# Designing a minibinder against a DUF1795 domain

A phenylalanine on an accessible β-strand is the landmark of this site on the DUF1795 domain-containing protein from Cyclobacterium amurskyense. The starting design, an 88-residue minibinder, lays its third strand alongside that strand and brings its first helix against the ring.

Target sequence: MSLDEYYQTFVTYGGLEELSSYEKLSEGEETINGLKGKWFECKYKDRGIFVTNLIYLIPKGDKIFMLTSFSSTEKYPKYKDNFLGMIKSFEAM

Starting binder: SRLIKFREPPLKELPEEVADNKDIKIKEENGIITVAVEADREKAEEAVERAVDIALRKGLPFQVIRVPPKDDPDKKGKVVIVIKLIVD

The predicted pose of the binder on its target:
Amino acid sequence: MSLDEYYQTFVTYGGLEELSSYEKLSEGEETINGLKGKWFECKYKDRGIFVTNLIYLIPKGDKIFMLTSFSSTEKYPKYKDNFLGMIKSFEAM
Amino acid sequence: SRLIKFREPPLKELPEEVADNKDIKIKEENGIITVAVEADREKAEEAVERAVDIALRKGLPFQVIRVPPKDDPDKKGKVVIVIKLIVD
Repeated sequence: MSLDEYYQTFVTYGGLEELSSYEKLSEGEETINGLKGKWFECKYKDRGIFVTNLIYLIPKGDKIFMLTSFSSTEKYPKYKDNFLGMIKSFEAM
Repeated sequence: SRLIKFREPPLKELPEEVADNKDIKIKEENGIITVAVEADREKAEEAVERAVDIALRKGLPFQVIRVPPKDDPDKKGKVVIVIKLIVD
């Protein structure tokens, strides 16, 4: 399954619409360590708190790694650069 | 496929005895606590749900990395999930 096919399957059928107050905020592509990945941002309400997720899908070999970065929506702008740094340091294990 | 499931936190008890568990490795460096869990998929996802619950209660941001299973017969049915907590 290609990255684009996996991404569309996940955003369509991945259970996201079951999340309370779910909203997709943005999406894009970025190359991480020579590996072309797709990402999106979303928010939803979890246990009474609005949270924002940054989700990266990074293919390597025949596998797709999913990196989910999570914080309260209020704190997300403070920590987004930390999340991006952790994602850019990703090495396939 | 590995899907995100954020419906309900685990109800009360998270087992606290993780220190000497060989399926779990914990490291703290530069304000990040890294917890690596190698377990059956169901147990690994339970650990993610408990980490989400803890992070929500403490207001901690975190990252979950779902590592696809290796092609190793001795690791069949096992997944690796790495949880990184940013602590101030």

The structures and binding effects here are a prediction model's estimates, and none has been measured. Each mutant carries a binder substitution made in the running best and is compared with it.

## The helix, the paired strand and the N-terminal loop

Problem: Binder L56, on the helix, rests against target D46, R47, I49 and that phenylalanine, F70. What does L56A do?

Solution: Predicted affinity is lower, and the model cannot place the binder with confidence. Alanine is probably too small to cover this partly nonpolar patch.

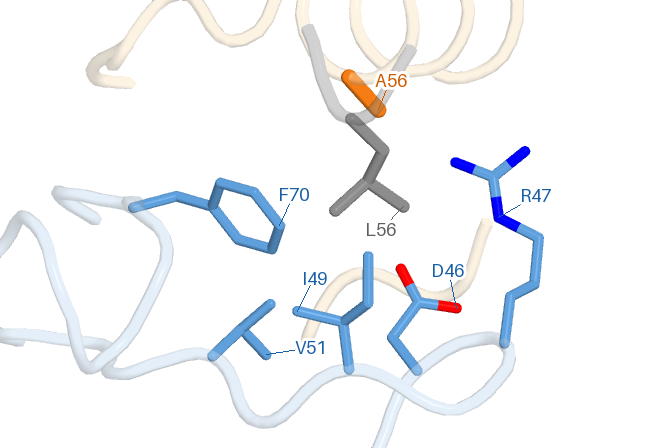
L56A beside target D46, R47, I49 and F70, with the old side chain gray, the new one orange and target residues blue. These views use one predicted model apiece and draw its polar contacts as dashes; the text follows the consensus of the predictions, so the two can differ.

Problem: Binder F6, in the N-terminal loop, has no consistent target contact. How does F6A fare?

Solution: It comes out level in the prediction and is not kept. Alanine finds no partner either, so the ring seems to add little.

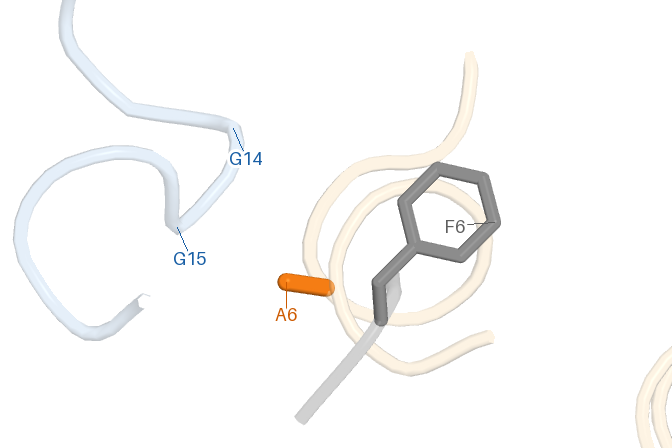
F6A near target G14 and G15, with the old binder overlaid on the new pose.

Problem: Binder V67, in the paired strand, touches target F65 and M93. What follows from V67P?

Solution: Predicted affinity is far higher, and this mutant becomes the running best. Proline keeps the contact with target F65 but not M93; binder I65 gains target F90, while binder P68 leaves F65. These shifts hardly explain so large a gain, though the ring may hold the backbone in a shape suited to pairing.

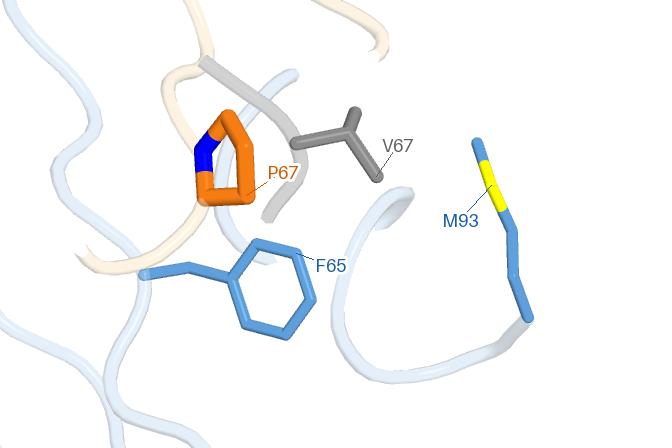
V67P with target F65 and M93.

Problem: Binder L3, another loop residue, has no stable hold on the target. Does L3E change anything?

Solution: The calculation has no real preference, so leucine stays. Glutamate also lacks a steady contact, and its charge presumably sits in solvent.

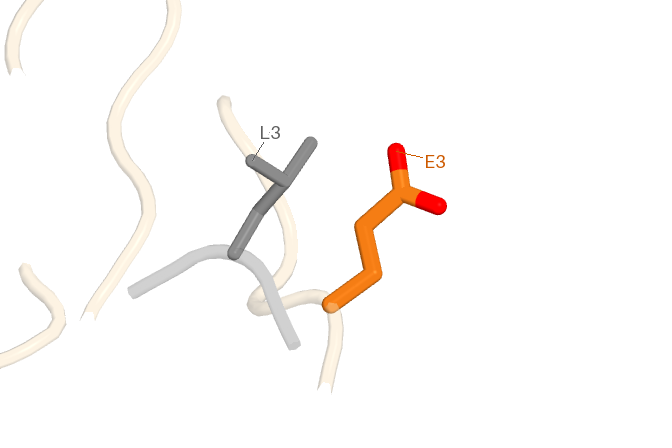
L3E, with no target residue near enough to draw.

Problem: Binder G59, in the loop before the paired strand, hydrogen-bonds through its backbone to target K75. What about G59V?

Solution: The mutant is far less likely to bind, by the model, and its placement becomes uncertain. Glycine can adopt backbone angles that branched valine resists, and this turn may need them.

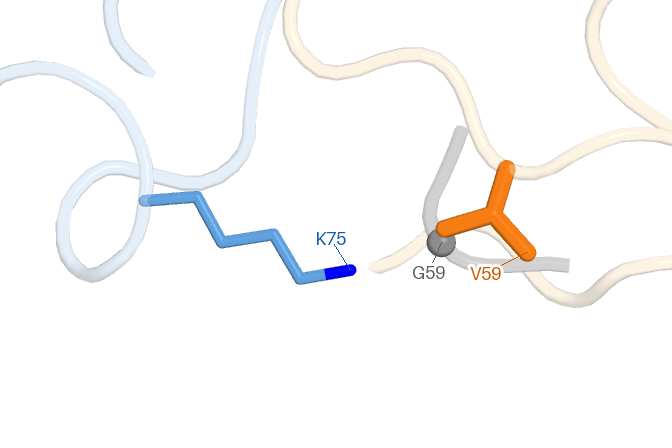
G59V near target K75, with the mutant overlaid on the earlier design's pose.

Problem: Binder Q63, in the paired strand, hydrogen-bonds to target S69 and lies against S69 and M86. How does the shorter amide of Q63N compare?

Solution: It falls far behind in the prediction. Asparagine still bonds to target S69, touches M86 and adds a bond to the T68 backbone, but no longer packs against S69. Glutamine's extra reach may fit better, although the contacts account poorly for the size of the drop.

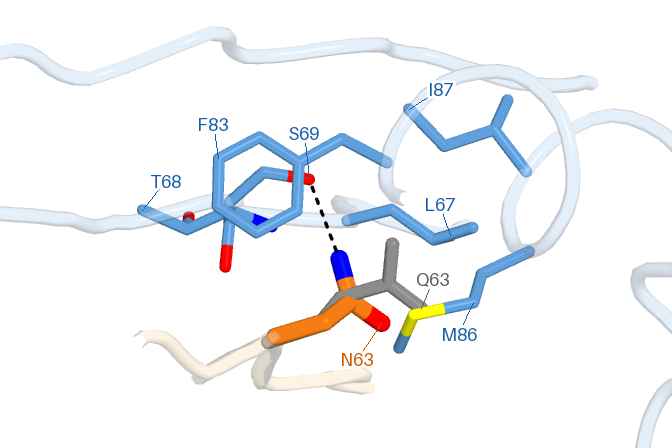
Q63N among target T68, S69 and M86.

## Along the paired strand and beside it

Problem: Binder P68, toward the strand's end, now touches target K63 and I64. What happens with P68Y?

Solution: The mutant is superior by the score, making V67P/P68Y the running best. Tyrosine lies against target Y6 and M66, and its backbone bonds to that of I64. Binder P67 gains target K63 and binder K70 engages target M1 and P59, though binder L56 loses target D46. Tyrosine supplies both a broad ring and the backbone NH that proline lacks, which plausibly extends the interface.

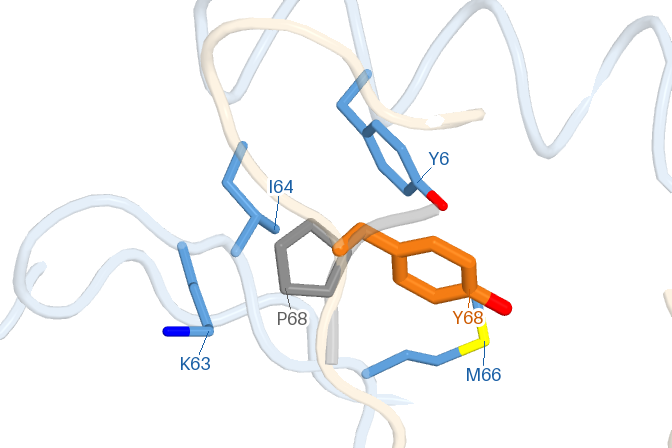
P68Y with target Y6, K63, I64 and M66.

Problem: Binder R66 pairs backbone to backbone with target M66. What is the effect of R66I?

Solution: It is disfavored by the calculation. The pairing survives, but binder K70 loses target P59, and binder P73 loses target M1 and Y6. Arginine may help position the following loop indirectly.

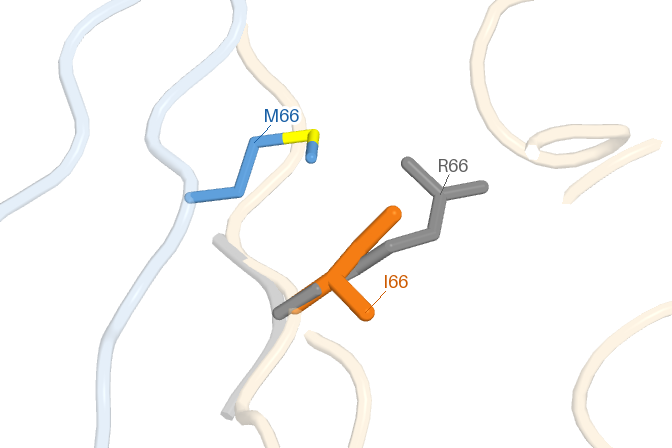
R66I opposite target M66.

Problem: Binder V64 makes the same kind of backbone bond with target T68. How does V64K do?

Solution: Predicted affinity is about unchanged, and valine stays. The bond persists, and binder L56 picks up target I49. The backbone seems to do the work here.

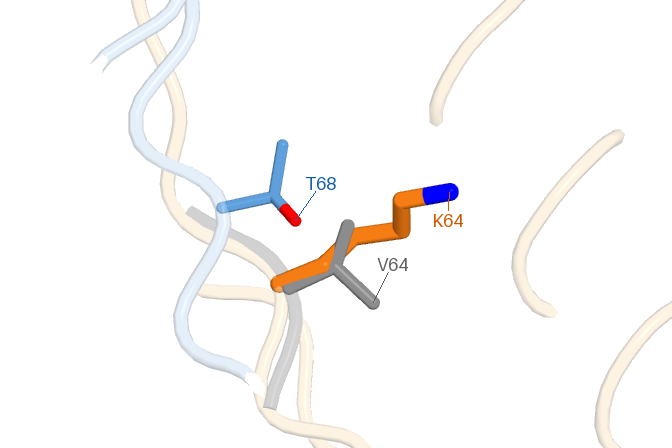
V64K opposite target T68.

Problem: Binder D53, on the helix, forms a salt bridge with target R47. What does the longer acid of D53E bring?

Solution: The two designs roughly tie by the score, so aspartate remains. Glutamate only grazes target R47, suggesting that this bridge contributes little.

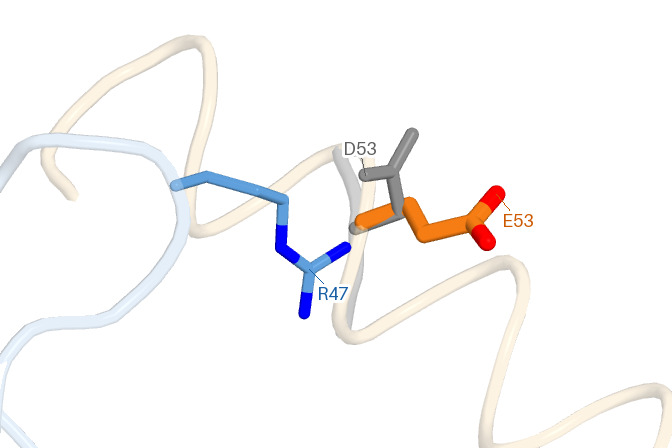
D53E beside target R47.

Problem: Binder R7, in the N-terminal loop, lacks a regular target partner. What comes of R7Y?

Solution: It is about as likely to bind, by the model, and is not adopted. The ring brushes target Y44, probably too lightly to matter.

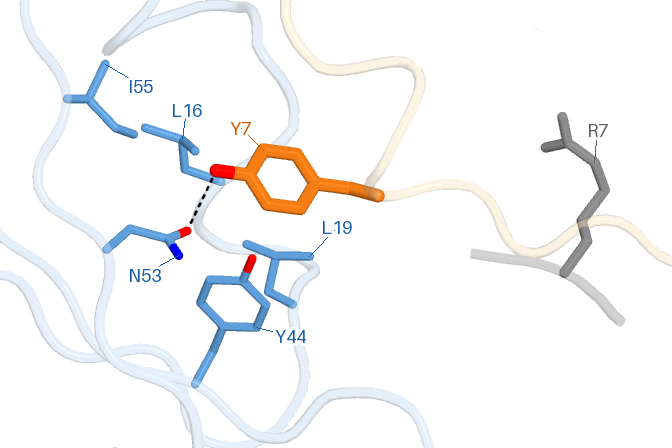
R7Y near target L16, L19 and Y44, with the old binder overlaid on the new pose.

Problem: Binder Y68 touches target Y6 and M66 and pairs with I64. How does Y68D compare?

Solution: Predicted affinity is much lower. Aspartate keeps the backbone bond and the target Y6 contact but loses M66, while binder K70 lets go of target M1, P59 and G61. Backbone pairing alone appears insufficient, and a small charged group probably suits this nonpolar surface badly.

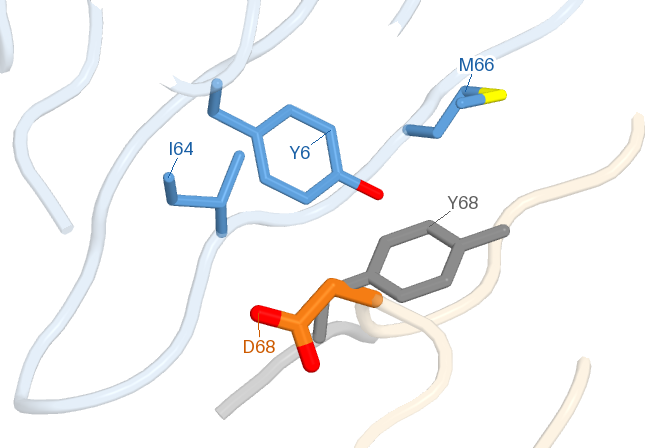
Y68D with target Y6, I64 and M66.

## The loops and the flanking contacts

Problem: In the running best, binder L3 just skims target Y44. What does L3N do?

Solution: The prediction barely moves, and leucine is retained. Asparagine has no lasting contact, which, as with glutamate, suggests a position peripheral to the interface.

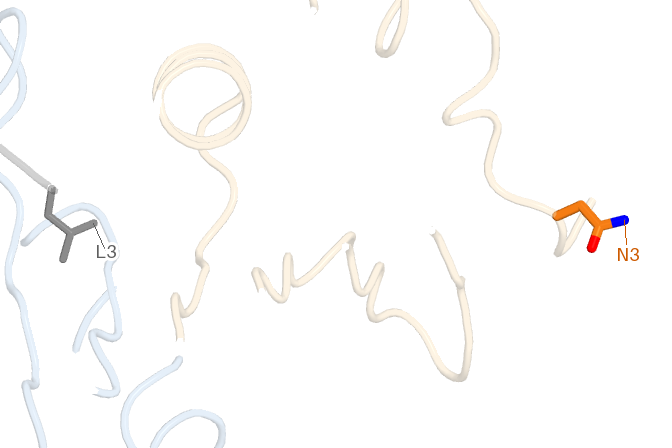
L3N, with the old binder overlaid on the new pose and no target residue near enough to draw.

Problem: Binder D88, the last residue, hydrogen-bonds to target Y79. What follows from D88Q?

Solution: It finishes about even in the prediction and is set aside. Glutamine makes only a glancing contact with target Y79, so this bond at the chain's end is probably worth little.

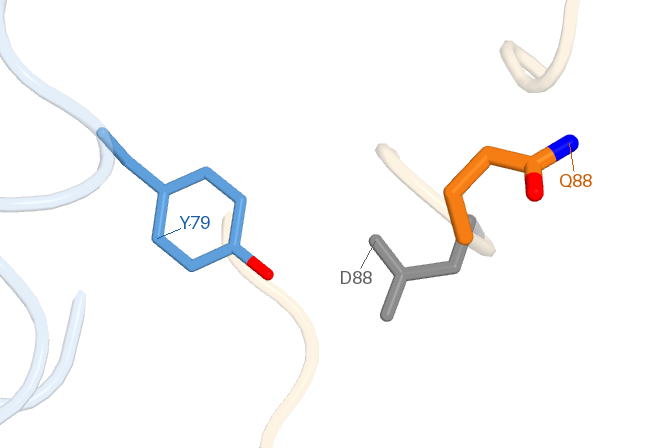
D88Q beside target Y79.

Problem: Binder K70, just past the paired strand, bonds to the backbones of target M1, G61 and D62 and lies against P59, D62, K63 and I64. What happens with K70R?

Solution: The mutant is inferior by the score. Arginine holds no steady contact, and binder P67, Y68 and P73 lose target K63, M66 and M1, respectively. The charge is the same, so the likely cause is fit: the broad guanidinium may not settle where lysine's slim tip does.

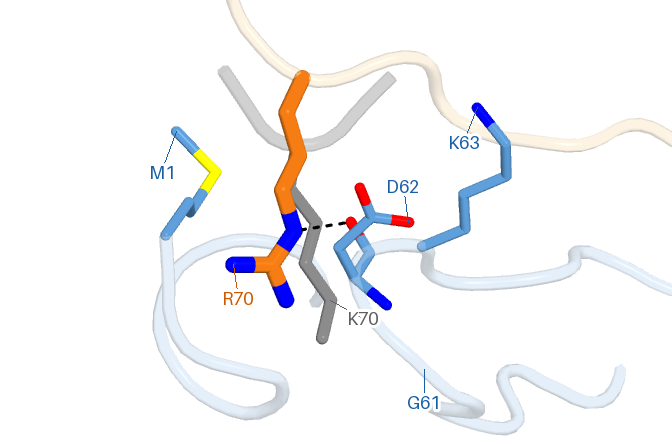
K70R near target M1, G61, D62 and K63, with the old binder overlaid on the new pose.

Problem: Binder I65, in the paired strand, touches target L67 and F90. How does I65V fare?

Solution: Predicted affinity is essentially the same, and isoleucine stays. Valine keeps target L67 but not F90, so the latter contact seems dispensable and is unlikely to explain the gain from V67P.

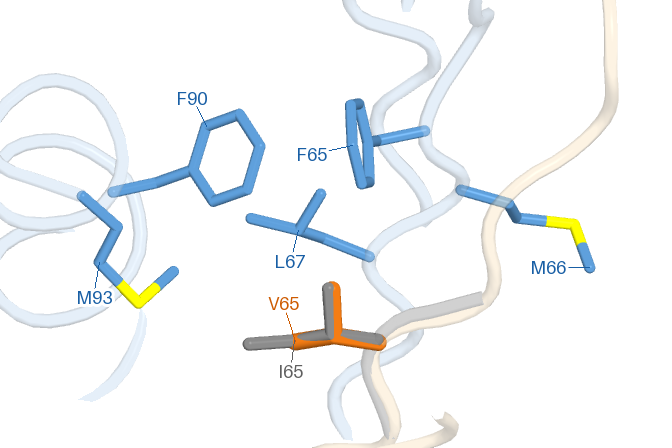
I65V with target L67 and F90.

Problem: Binder F6 still has no consistent target contact. What about F6M?

Solution: The calculation rates it much the same, and it is not kept. Methionine reaches target F10, and binder L56 regains target D46, but neither contact appears to add much.

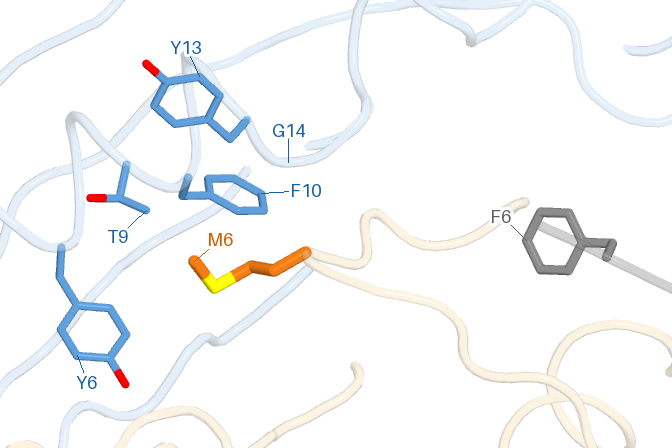
F6M near target Y6 and F10, with the old binder overlaid on the new pose.

## What this target wants

The overall best is V67P/P68Y, which comes out far ahead of the start in the prediction and has a confidently modelled interface.

Final binder: SRLIKFREPPLKELPEEVADNKDIKIKEENGIITVAVEADREKAEEAVERAVDIALRKGLPFQVIRPYPKDDPDKKGKVVIVIKLIVD

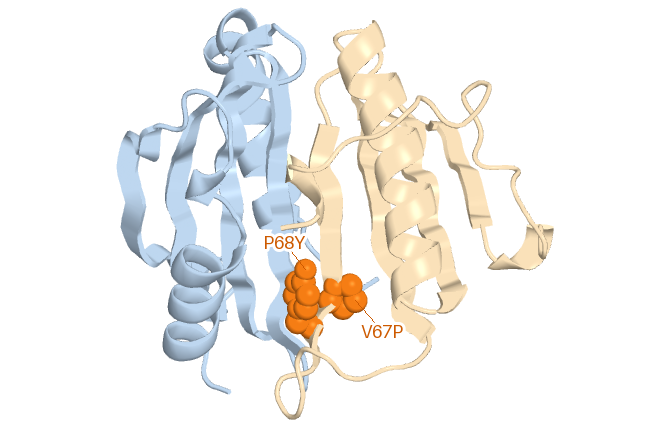
The final complex, with the target pale blue, the binder pale orange and the side chains at binder positions 67 and 68 as orange spheres.

The predictions favor a continuous antiparallel pairing, with the backbones of binder residues 62, 64, 66, 68 and 70 bonded to target F70, T68, M66, I64 and D62. Along this stretch of the binder, they favor glutamine at 63 against target S69 and M86, arginine over isoleucine at 66, proline at 67 against target F65, tyrosine at 68 over target Y6 and M66, and lysine at 70 beside the target loop around G61. Ahead of the strand, they prefer a sizeable nonpolar side chain at binder 56, against target F70, and glycine at 59.

The calculation disfavors shrinking binder 56 or 63, putting valine in the turn at 59, placing aspartate at 68, or trading lysine for arginine at 70. It is largely indifferent to the substitutions tried at binder 3, 6, 7, 53, 64, 65 and 88. The largest predicted gain lies in the paired strand itself, where even a seemingly conservative swap can also be costly.